User: The target is a bacterial protein, a putative pterin-4-alpha-carbinolamine dehydratase: MGTGTHQPLTSQRCEACRRDSPRVTADEVSALKPQIPGWELLERDGVDRLEREYKFRDFASALAFTNRIGELAEGEGHHPRVVTEWGKVGVAWWTHKIRGLHRNDFIMAAKTDEIADQLYP

The starting binder is a nanobody: QVQLAETGGGLVQPGGARTLSCAASESNIRFNTMGWYRQAPGKPRELVAEINFFGLTFYGDSLKGRFTISRDNAANTVNLQMNNLAPEDTALYYCNARLIRDDEHTDYWGQGTQVTVSS

Predicted structure:
């Protein structure tokens, strides 16, 4: 049962991922990336991942955003790397089991953007 | 054995309001998310709203801020307040609760409650 409907990423849910689940293809990236234009797809240590840095007024705002990302992650059962500093938060999504990118990572990136927009428009 | 009981469906006039309610039979289960999906004839089931255990919400694209979801974790209930209903909101509305344990996703679904918006 895939996500055969074409809905915005923020309306989709993470699915269970196994070690043998396929990574996203180049065609899939091309279709999905436009929904998360502020995210950079890059490689670190042989693993493709999605990264974005968000700017905030102070540490309190950055920490509040960090906590909201944590709540999102617990709700979807998929977890990011988050680096919180005064005035900024770096967020990275990838799927550890496949050492790369899954559709789940794009879903989470889009939901991360939505949280940022709602919290600090 | 989890069962979801939906209430609140029925006939409503355009511009009207309705609250859908859903209760899970097991109050001791902490669901990762609870929410509402809908399906109109000939169309795929689509997200209406979901809310996680911490209160974070996500809404379907076509709702334009007319719907509000809320959740009572202690009672394992989820409510959907629907305002300014239009004929395109006519559908069978399904309650969903999702449990995630060790990367396994289990979805529970209600039988659905019909909402019909007629002129």
């Amino acid at each position: 049962m895939g996500t055969g409907t074409h809905q915005p990423l923020t309306s989709q849910r993470c699915e269970a991922c196994r070690r043998d689940s396929p990574r996203v293809t180049a065609d899939e990236v091309s279709a999905l990336k436009p929904q998360i234009p502020g995210w950079e797809l890059l490689e670190r240590d042989g693993v493709d991942r999605l990264e974005r840095e968000y700017k905030f007024r102070d540490f309190a705002s950055a920490l509040a955003f960090t906590n909201r990302i944590g709540e999102l992650a617990e709700g979807e059962g998929h977890h990011p790397r988050v680096v919180t500093e005064w005035g900024k938060v770096g967020v990275a999504w990838w799927t550890h089991k496949i050492r790369g990118l899954h559709r789940n990572d794009f879903i989470m990136a889009a939901k991360t953007d939505e949280i940022a927009d709602q919290l600090y428009p | 054995q989890v069962q979801l009981a939906e209430t609140g469906g029925g006939l409503v006039q355009p511009g009207g309001a309705r609250t859908l309610s859903c209760a899970a039979s097991e109050s001791n289960i902490r669901f990762n998310t609870m929410g509402w999906y809908r399906q109109a004839p000939g169309k795929p089931r689509e997200l209406v709203a979901e809310i996680n255990f911490f209160g974070l919400t996500f809404y379907g694209d076509s709702l334009k801020g007319r719907f509000t979801i809320s959740r009572d974790n202690a009672a394992n209930t989820v409510n959907l307040q629907m305002n300014n209903l239009a004929p395109e909101d006519t559908a069978l509305y399904y309650c969903n609760a999702r449990l995630i344990r060790d990367d396994e996703h289990t979805d529970y679904w209600g039988q659905g409650t019909q909402v019909t918006v007629s002129s």

Where do they meet?

Reply: The site spans the target's Ser11 to Ala16, around Arg13, and helical surfaces bearing Glu71 to Glu76 and Lys111 to Gln118. Numbering is sequential along each chain, without an antibody scheme. All structures and binding effects here are computed, with no experimental test. Each design is compared with the reference, the best so far.

User: What does changing binder Tyr59 to Asp do? This CDR2 residue only grazes target Ser11.

Reply: It is predicted to weaken binding. Asp still grazes Ser11, and binder His105 gains contact with target Cys14, so the contacts don't explain the loss.

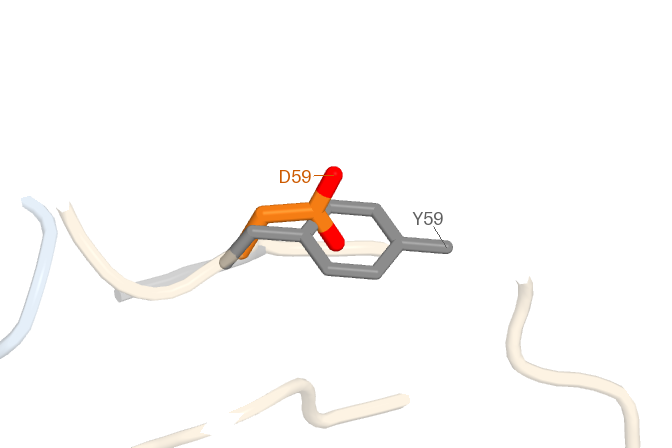
Tyr59 to Asp, with no target residue close enough to draw; close-ups show old side chains gray, new ones orange and target residues blue. In every panel, a dashed line is a polar contact in that particular model; the text goes by what most predictions agree on, which may be fewer bonds.

User: And Phe58 to Thr in CDR2? The ring rests against target Leu72, Lys111 and Glu114.

Reply: This design is predicted to bind far worse, and has no reliable modeled placement. Thr is probably too small to cover Leu72 and the carbon stems of the charged residues.

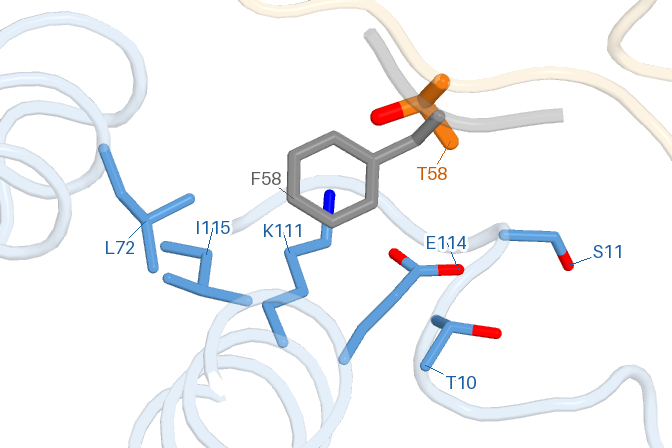
Phe58 to Thr, near target Leu72, Lys111 and Glu114.

User: What about Thr33 to Ile in CDR1? Thr hydrogen-bonds to target Arg13.

Reply: The change is predicted to improve binding, and this design becomes the reference. Ile lies against target Arg13 and Gly75, while binder Glu50 also packs against Arg13. Nonpolar contact seems worth more here than the hydrogen bond.

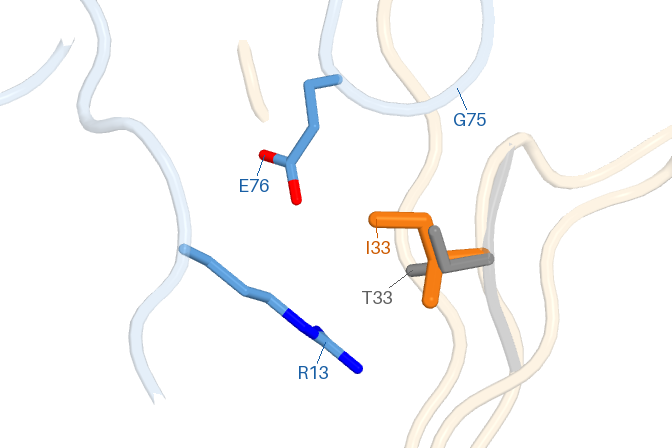
Thr33 to Ile, near target Arg13, Gly75 and Glu76.

User: Take Glu50 to Pro with Leu56 to Gly, both in CDR2. Glu50 forms salt bridges with target Arg13 and Lys111, though it sits near Glu76. Leu56 touches target Leu72 and Ile115.

Reply: The pair is expected to reduce affinity sharply, and no dependable pose emerges. Losing the charge, losing nonpolar contact or distorting the backbone could each contribute.

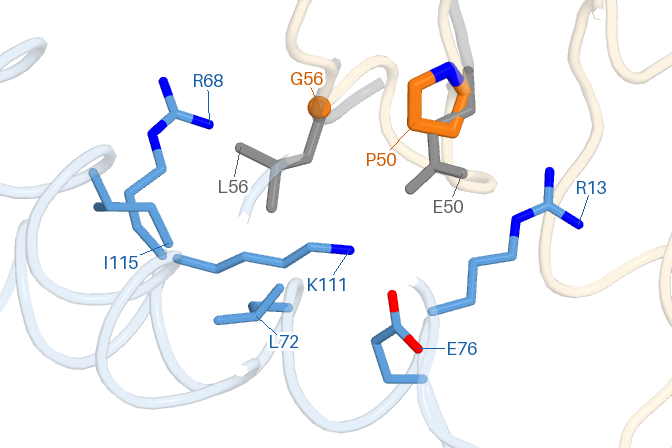
Glu50 to Pro and Leu56 to Gly, laid onto the reference pose near target Arg13, Leu72, Lys111 and Ile115.

User: How about Asn52 to Thr in CDR2 with His105 to Phe in CDR3? Asn52 hydrogen-bonds to target Glu71's backbone, and His105 touches target Glu15 and Ala16.

Reply: The calculation strongly disfavors them. Thr52 and binder Asn32 contact target Gly75, and Phe105 adds target Cys14. The lost backbone hydrogen bond may matter, but neither change is isolated.

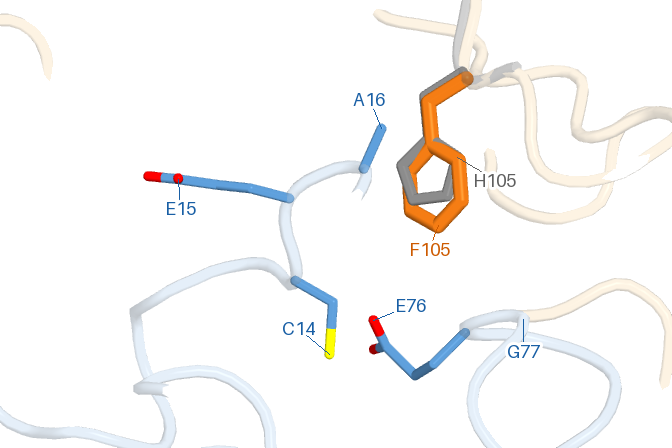
His105 to Phe, near target Cys14, Glu15 and Ala16.

User: What of Phe53 to Tyr in CDR2 and Thr106 to Val in CDR3? Neither steadily touches the target.

Reply: Together they are predicted to impair binding. The new residues make no lasting contact either, so the cause is unclear.

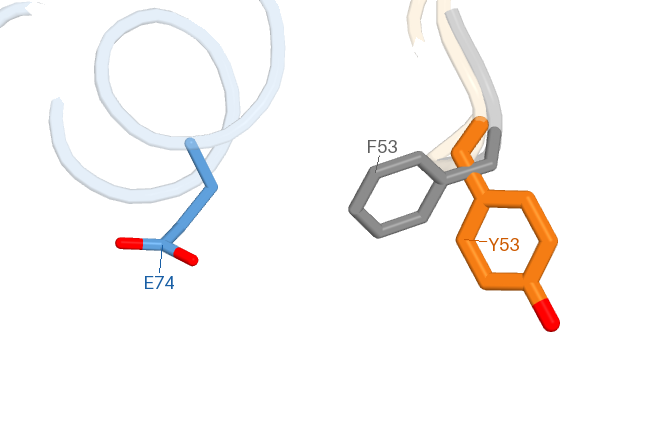
Phe53 to Tyr, near target Glu74.

User: Consider binder Glu50 to Asp with Leu56 to Ile. The originals bridge target Arg13 and Lys111 and cover Leu72 and Ile115, respectively.

Reply: The design is predicted to bind much worse, with its placement uncertain. Charge and nonpolar character are preserved, so Asp's shorter reach or Ile's different branching may be responsible.

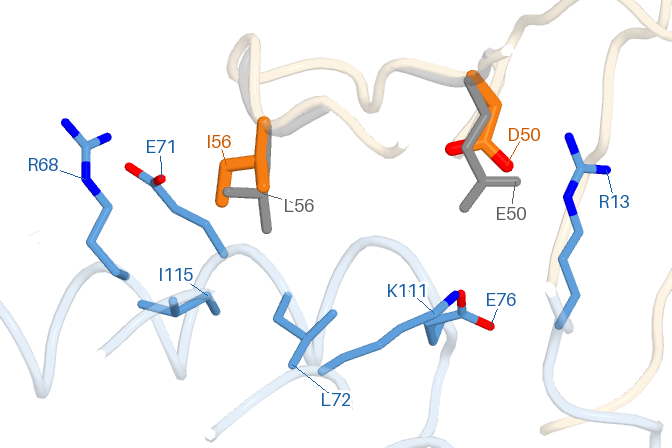
Glu50 to Asp and Leu56 to Ile, laid onto the reference pose near target Arg13, Leu72, Lys111 and Ile115.

User: And binder Ile33 to Arg with Phe53 to Tyr? Ile33 meets target Arg13 and Gly75, while Phe53 has no steady partner.

Reply: These are predicted to weaken binding greatly, leaving no trustworthy pose. Arg33 could crowd and repel target Arg13, although Tyr53 may share the blame.

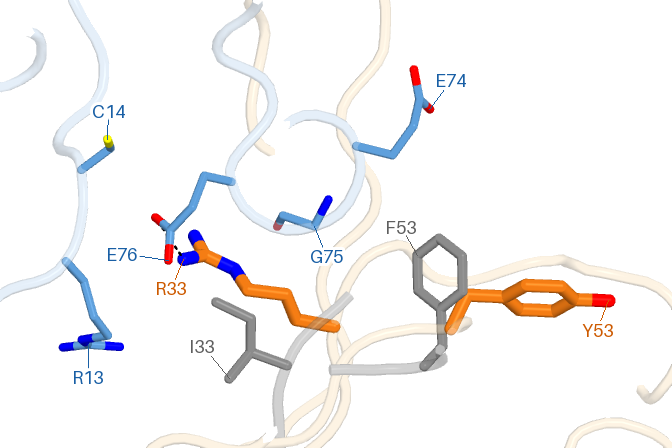
Ile33 to Arg and Phe53 to Tyr, near target Arg13, Glu74 and Gly75.

User: What does Asn96 to Arg do in CDR3? Asn hydrogen-bonds to target Arg13.

Reply: It is expected to reduce affinity severely, and the model finds no convincing complex. It likely replaces a partner of Arg13 with a bulky, repelling charge.

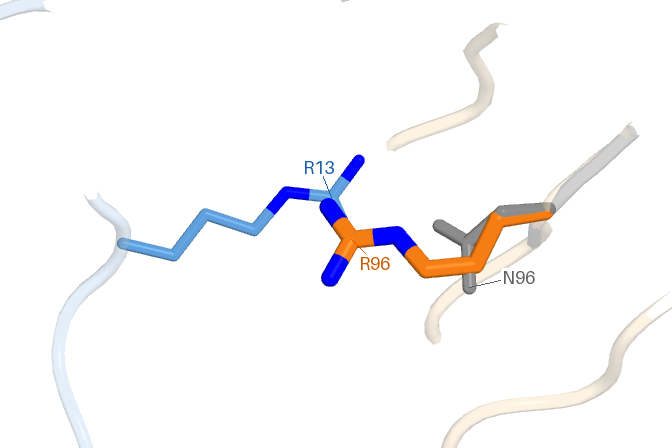
Asn96 to Arg, laid onto the reference pose near target Arg13.

User: How does binder Asn52 to His with Leu56 to Thr fare? Asn52 bonds to target Glu71's backbone, and Leu56 contacts Leu72 and Ile115.

Reply: Predicted binding is about unchanged, so the reference stays. His52 lies against target Leu72, Gly75 and Glu76, and Thr56 hydrogen-bonds to Glu71. Binder Asn32 gains target Gly75, while binder Phe54 loses target Glu74. Gains and losses may cancel.

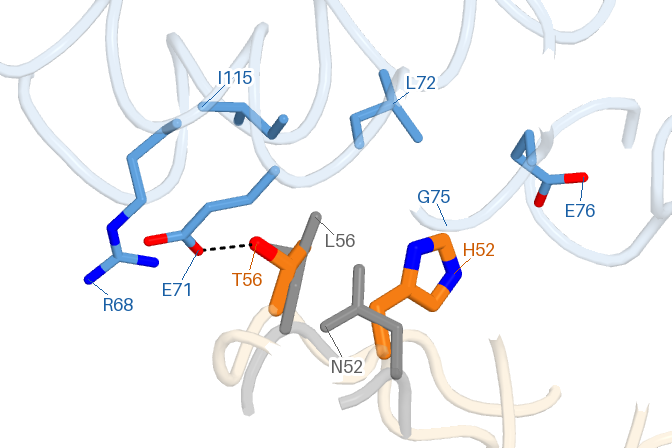
Asn52 to His and Leu56 to Thr, near target Glu71, Leu72, Gly75 and Glu76.

User: What about binder Phe58 to Asp with His105 to Met? Phe58 covers target Leu72, Lys111 and Glu114, and His105 touches Glu15 and Ala16.

Reply: This pair is heavily disfavored by the calculation, which yields no secure pose. Asp58 removes the ring and puts negative charge near target Glu114, a plausible cause, though Met105's share is unknown.

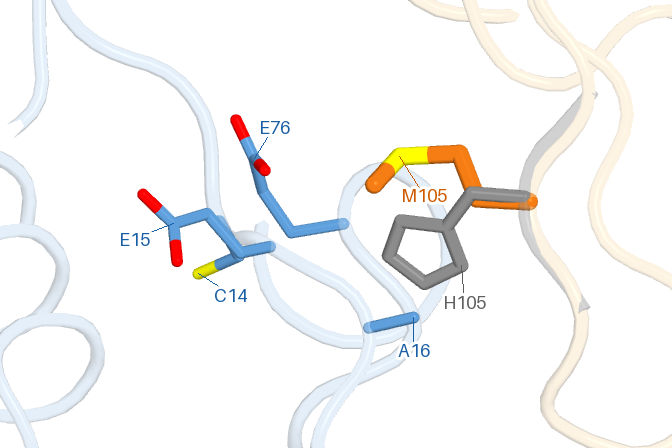
His105 to Met, laid onto the reference pose near target Cys14, Glu15 and Ala16.

User: And binder His105 to Phe with Thr106 to Tyr? His105 sits against target Glu15 and Ala16, while Thr106 has no regular contact.

Reply: They are predicted to strengthen binding, and both join Ile33 in the new reference. Phe105 extends to target Cys14, while Tyr106 finds no steady partner. Broader packing may help, but neither change can be credited alone. Phe105 being acceptable here casts suspicion on Thr52 in the earlier pairing.

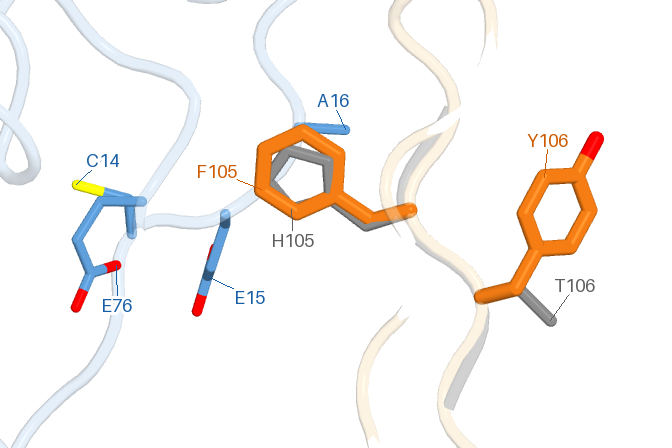
His105 to Phe and Thr106 to Tyr, near target Cys14, Glu15 and Ala16.

User: Take binder Ile33 to Tyr with Asp107 to Thr in CDR3. Ile33 contacts target Arg13 and Gly75, and Asp107 forms a salt bridge with Arg13.

Reply: The combination is predicted to impair binding greatly. Tyr33 touches target Gly75 and hydrogen-bonds to Glu76, but leaves Arg13. Thr107 makes no stable contact, and binder Tyr37 stops packing against Arg13. Stripping that arginine of partners probably outweighs the new bond.

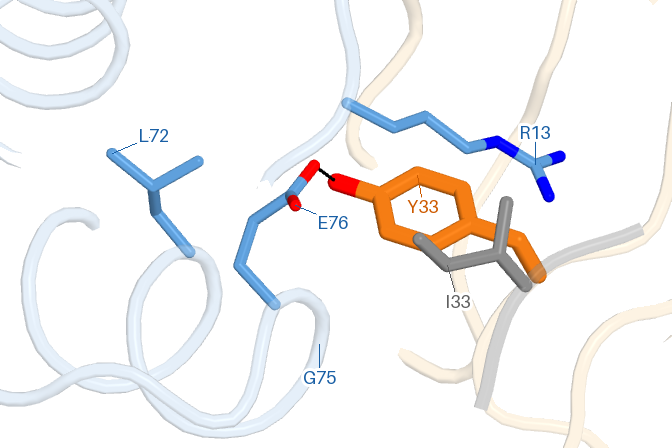
Ile33 to Tyr, near target Arg13, Gly75 and Glu76.

User: How about binder Asn52 to Tyr with Phe105 to Ile? Asn52 bonds to target Glu71's backbone, and Phe105 spans Cys14 to Ala16.

Reply: These are expected to enhance affinity greatly, and both enter the reference. Tyr52 covers target Leu72, Gly75 and Glu76 and hydrogen-bonds to Glu76 and Lys111, while Ile105 keeps only Glu15 and Ala16. Binder Leu56 gains a backbone hydrogen bond to target Glu71, and binder Phe54 loses target Glu74. Tyr's combination of ring and hydroxyl is the likelier cause, though it isn't isolated.

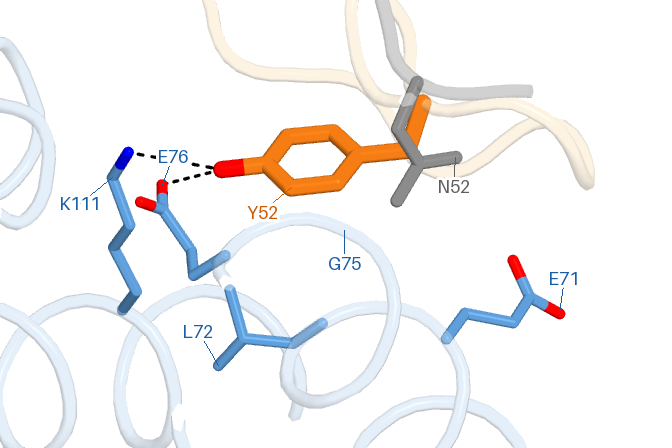
Asn52 to Tyr, near target Leu72, Gly75, Glu76 and Lys111.

User: What of binder Ile33 to Asn with Leu56 to Asn? Ile33 meets target Arg13 and Gly75, and Leu56 now contacts Glu71, Leu72 and Ile115.

Reply: This design is predicted to bind far worse. Asn33 only brushes its old neighbors, Asn56 hydrogen-bonds to target Arg68 instead, and binder Glu50 loses its salt bridge with target Arg13. The new polar bonds apparently cannot repay those losses.

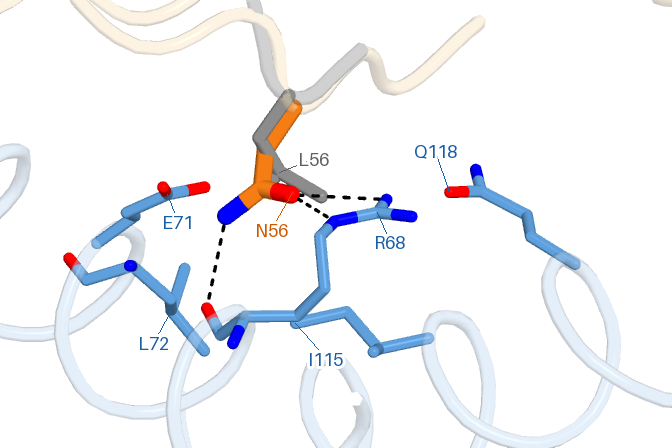
Leu56 to Asn, near target Arg68, Leu72 and Ile115.

User: And binder Leu56 to Arg alone? Leu rests on target Glu71, Leu72 and Ile115.

Reply: It is predicted to weaken binding sharply, with no well-defined pose. A long, charged side chain probably suits this nonpolar patch poorly, especially near target Arg68.

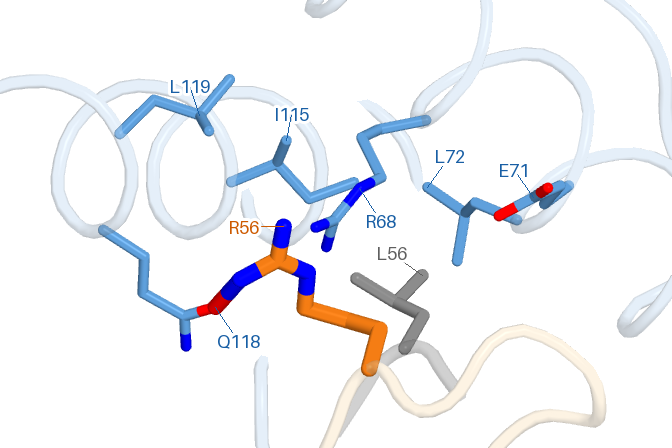
Leu56 to Arg, near target Arg68, Leu72 and Ile115.

User: What about Leu56 to Tyr with Thr57 to Ser in CDR2? Leu56 contacts target Glu71, Leu72 and Ile115, and Thr57's backbone hydrogen-bonds to target Gln118.

Reply: The calculation strongly disfavors this pair. Tyr56 touches target Arg68 and Ile115 and hydrogen-bonds to Gln118, but leaves Glu71 and Leu72. Ser57 has no lasting contact, though binder Ile100 gains target Gly77. The ring may be too large for Leu's place.

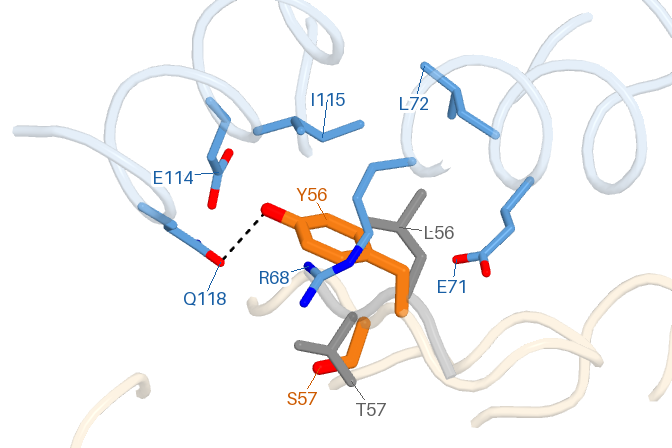
Leu56 to Tyr and Thr57 to Ser, near target Arg68, Leu72, Ile115 and Gln118.

User: Which design is best overall?

Reply: The one carrying Thr33 to Ile, Asn52 to Tyr, His105 to Ile and Thr106 to Tyr. It is predicted to bind far better than the start, with a confidently modeled interface.

Its sequence is: QVQLAETGGGLVQPGGARTLSCAASESNIRFNIMGWYRQAPGKPRELVAEIYFFGLTFYGDSLKGRFTISRDNAANTVNLQMNNLAPEDTALYYCNARLIRDDEIYDYWGQGTQVTVSS

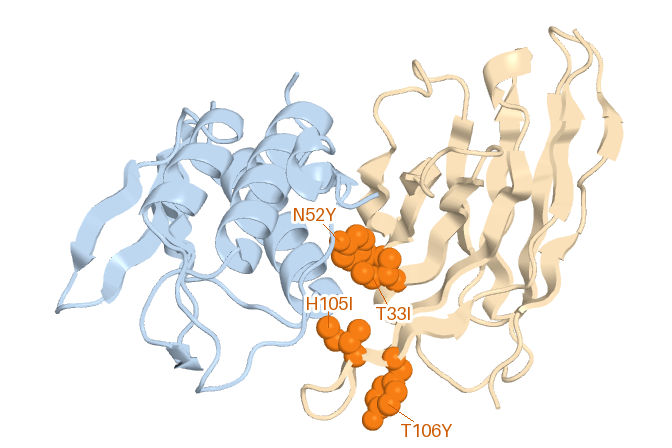
The final complex, target pale blue and binder pale orange, with side chains that differ from the start as orange spheres.

User: What does this target want from a binder?

Reply: The predictions favor surrounding target Arg13 with acidic binder residues Glu50 and Asp107, hydrogen bonds from Tyr37 and Asn96, and a compact nonpolar residue, Ile33. Around target Leu72, they favor binder Phe58's ring, Leu56 against Ile115, and Tyr52 reaching Glu76 and Lys111. Against target Glu15 and Ala16, nonpolar Ile or Phe at binder position 105 appears suitable.

They disfavor adding positive charge beside target Arg13, removing or shortening its acidic partners, shrinking binder Phe58, and placing a bulky or charged residue at binder position 56. Many of these preferences rest on paired changes, so individual contributions remain uncertain.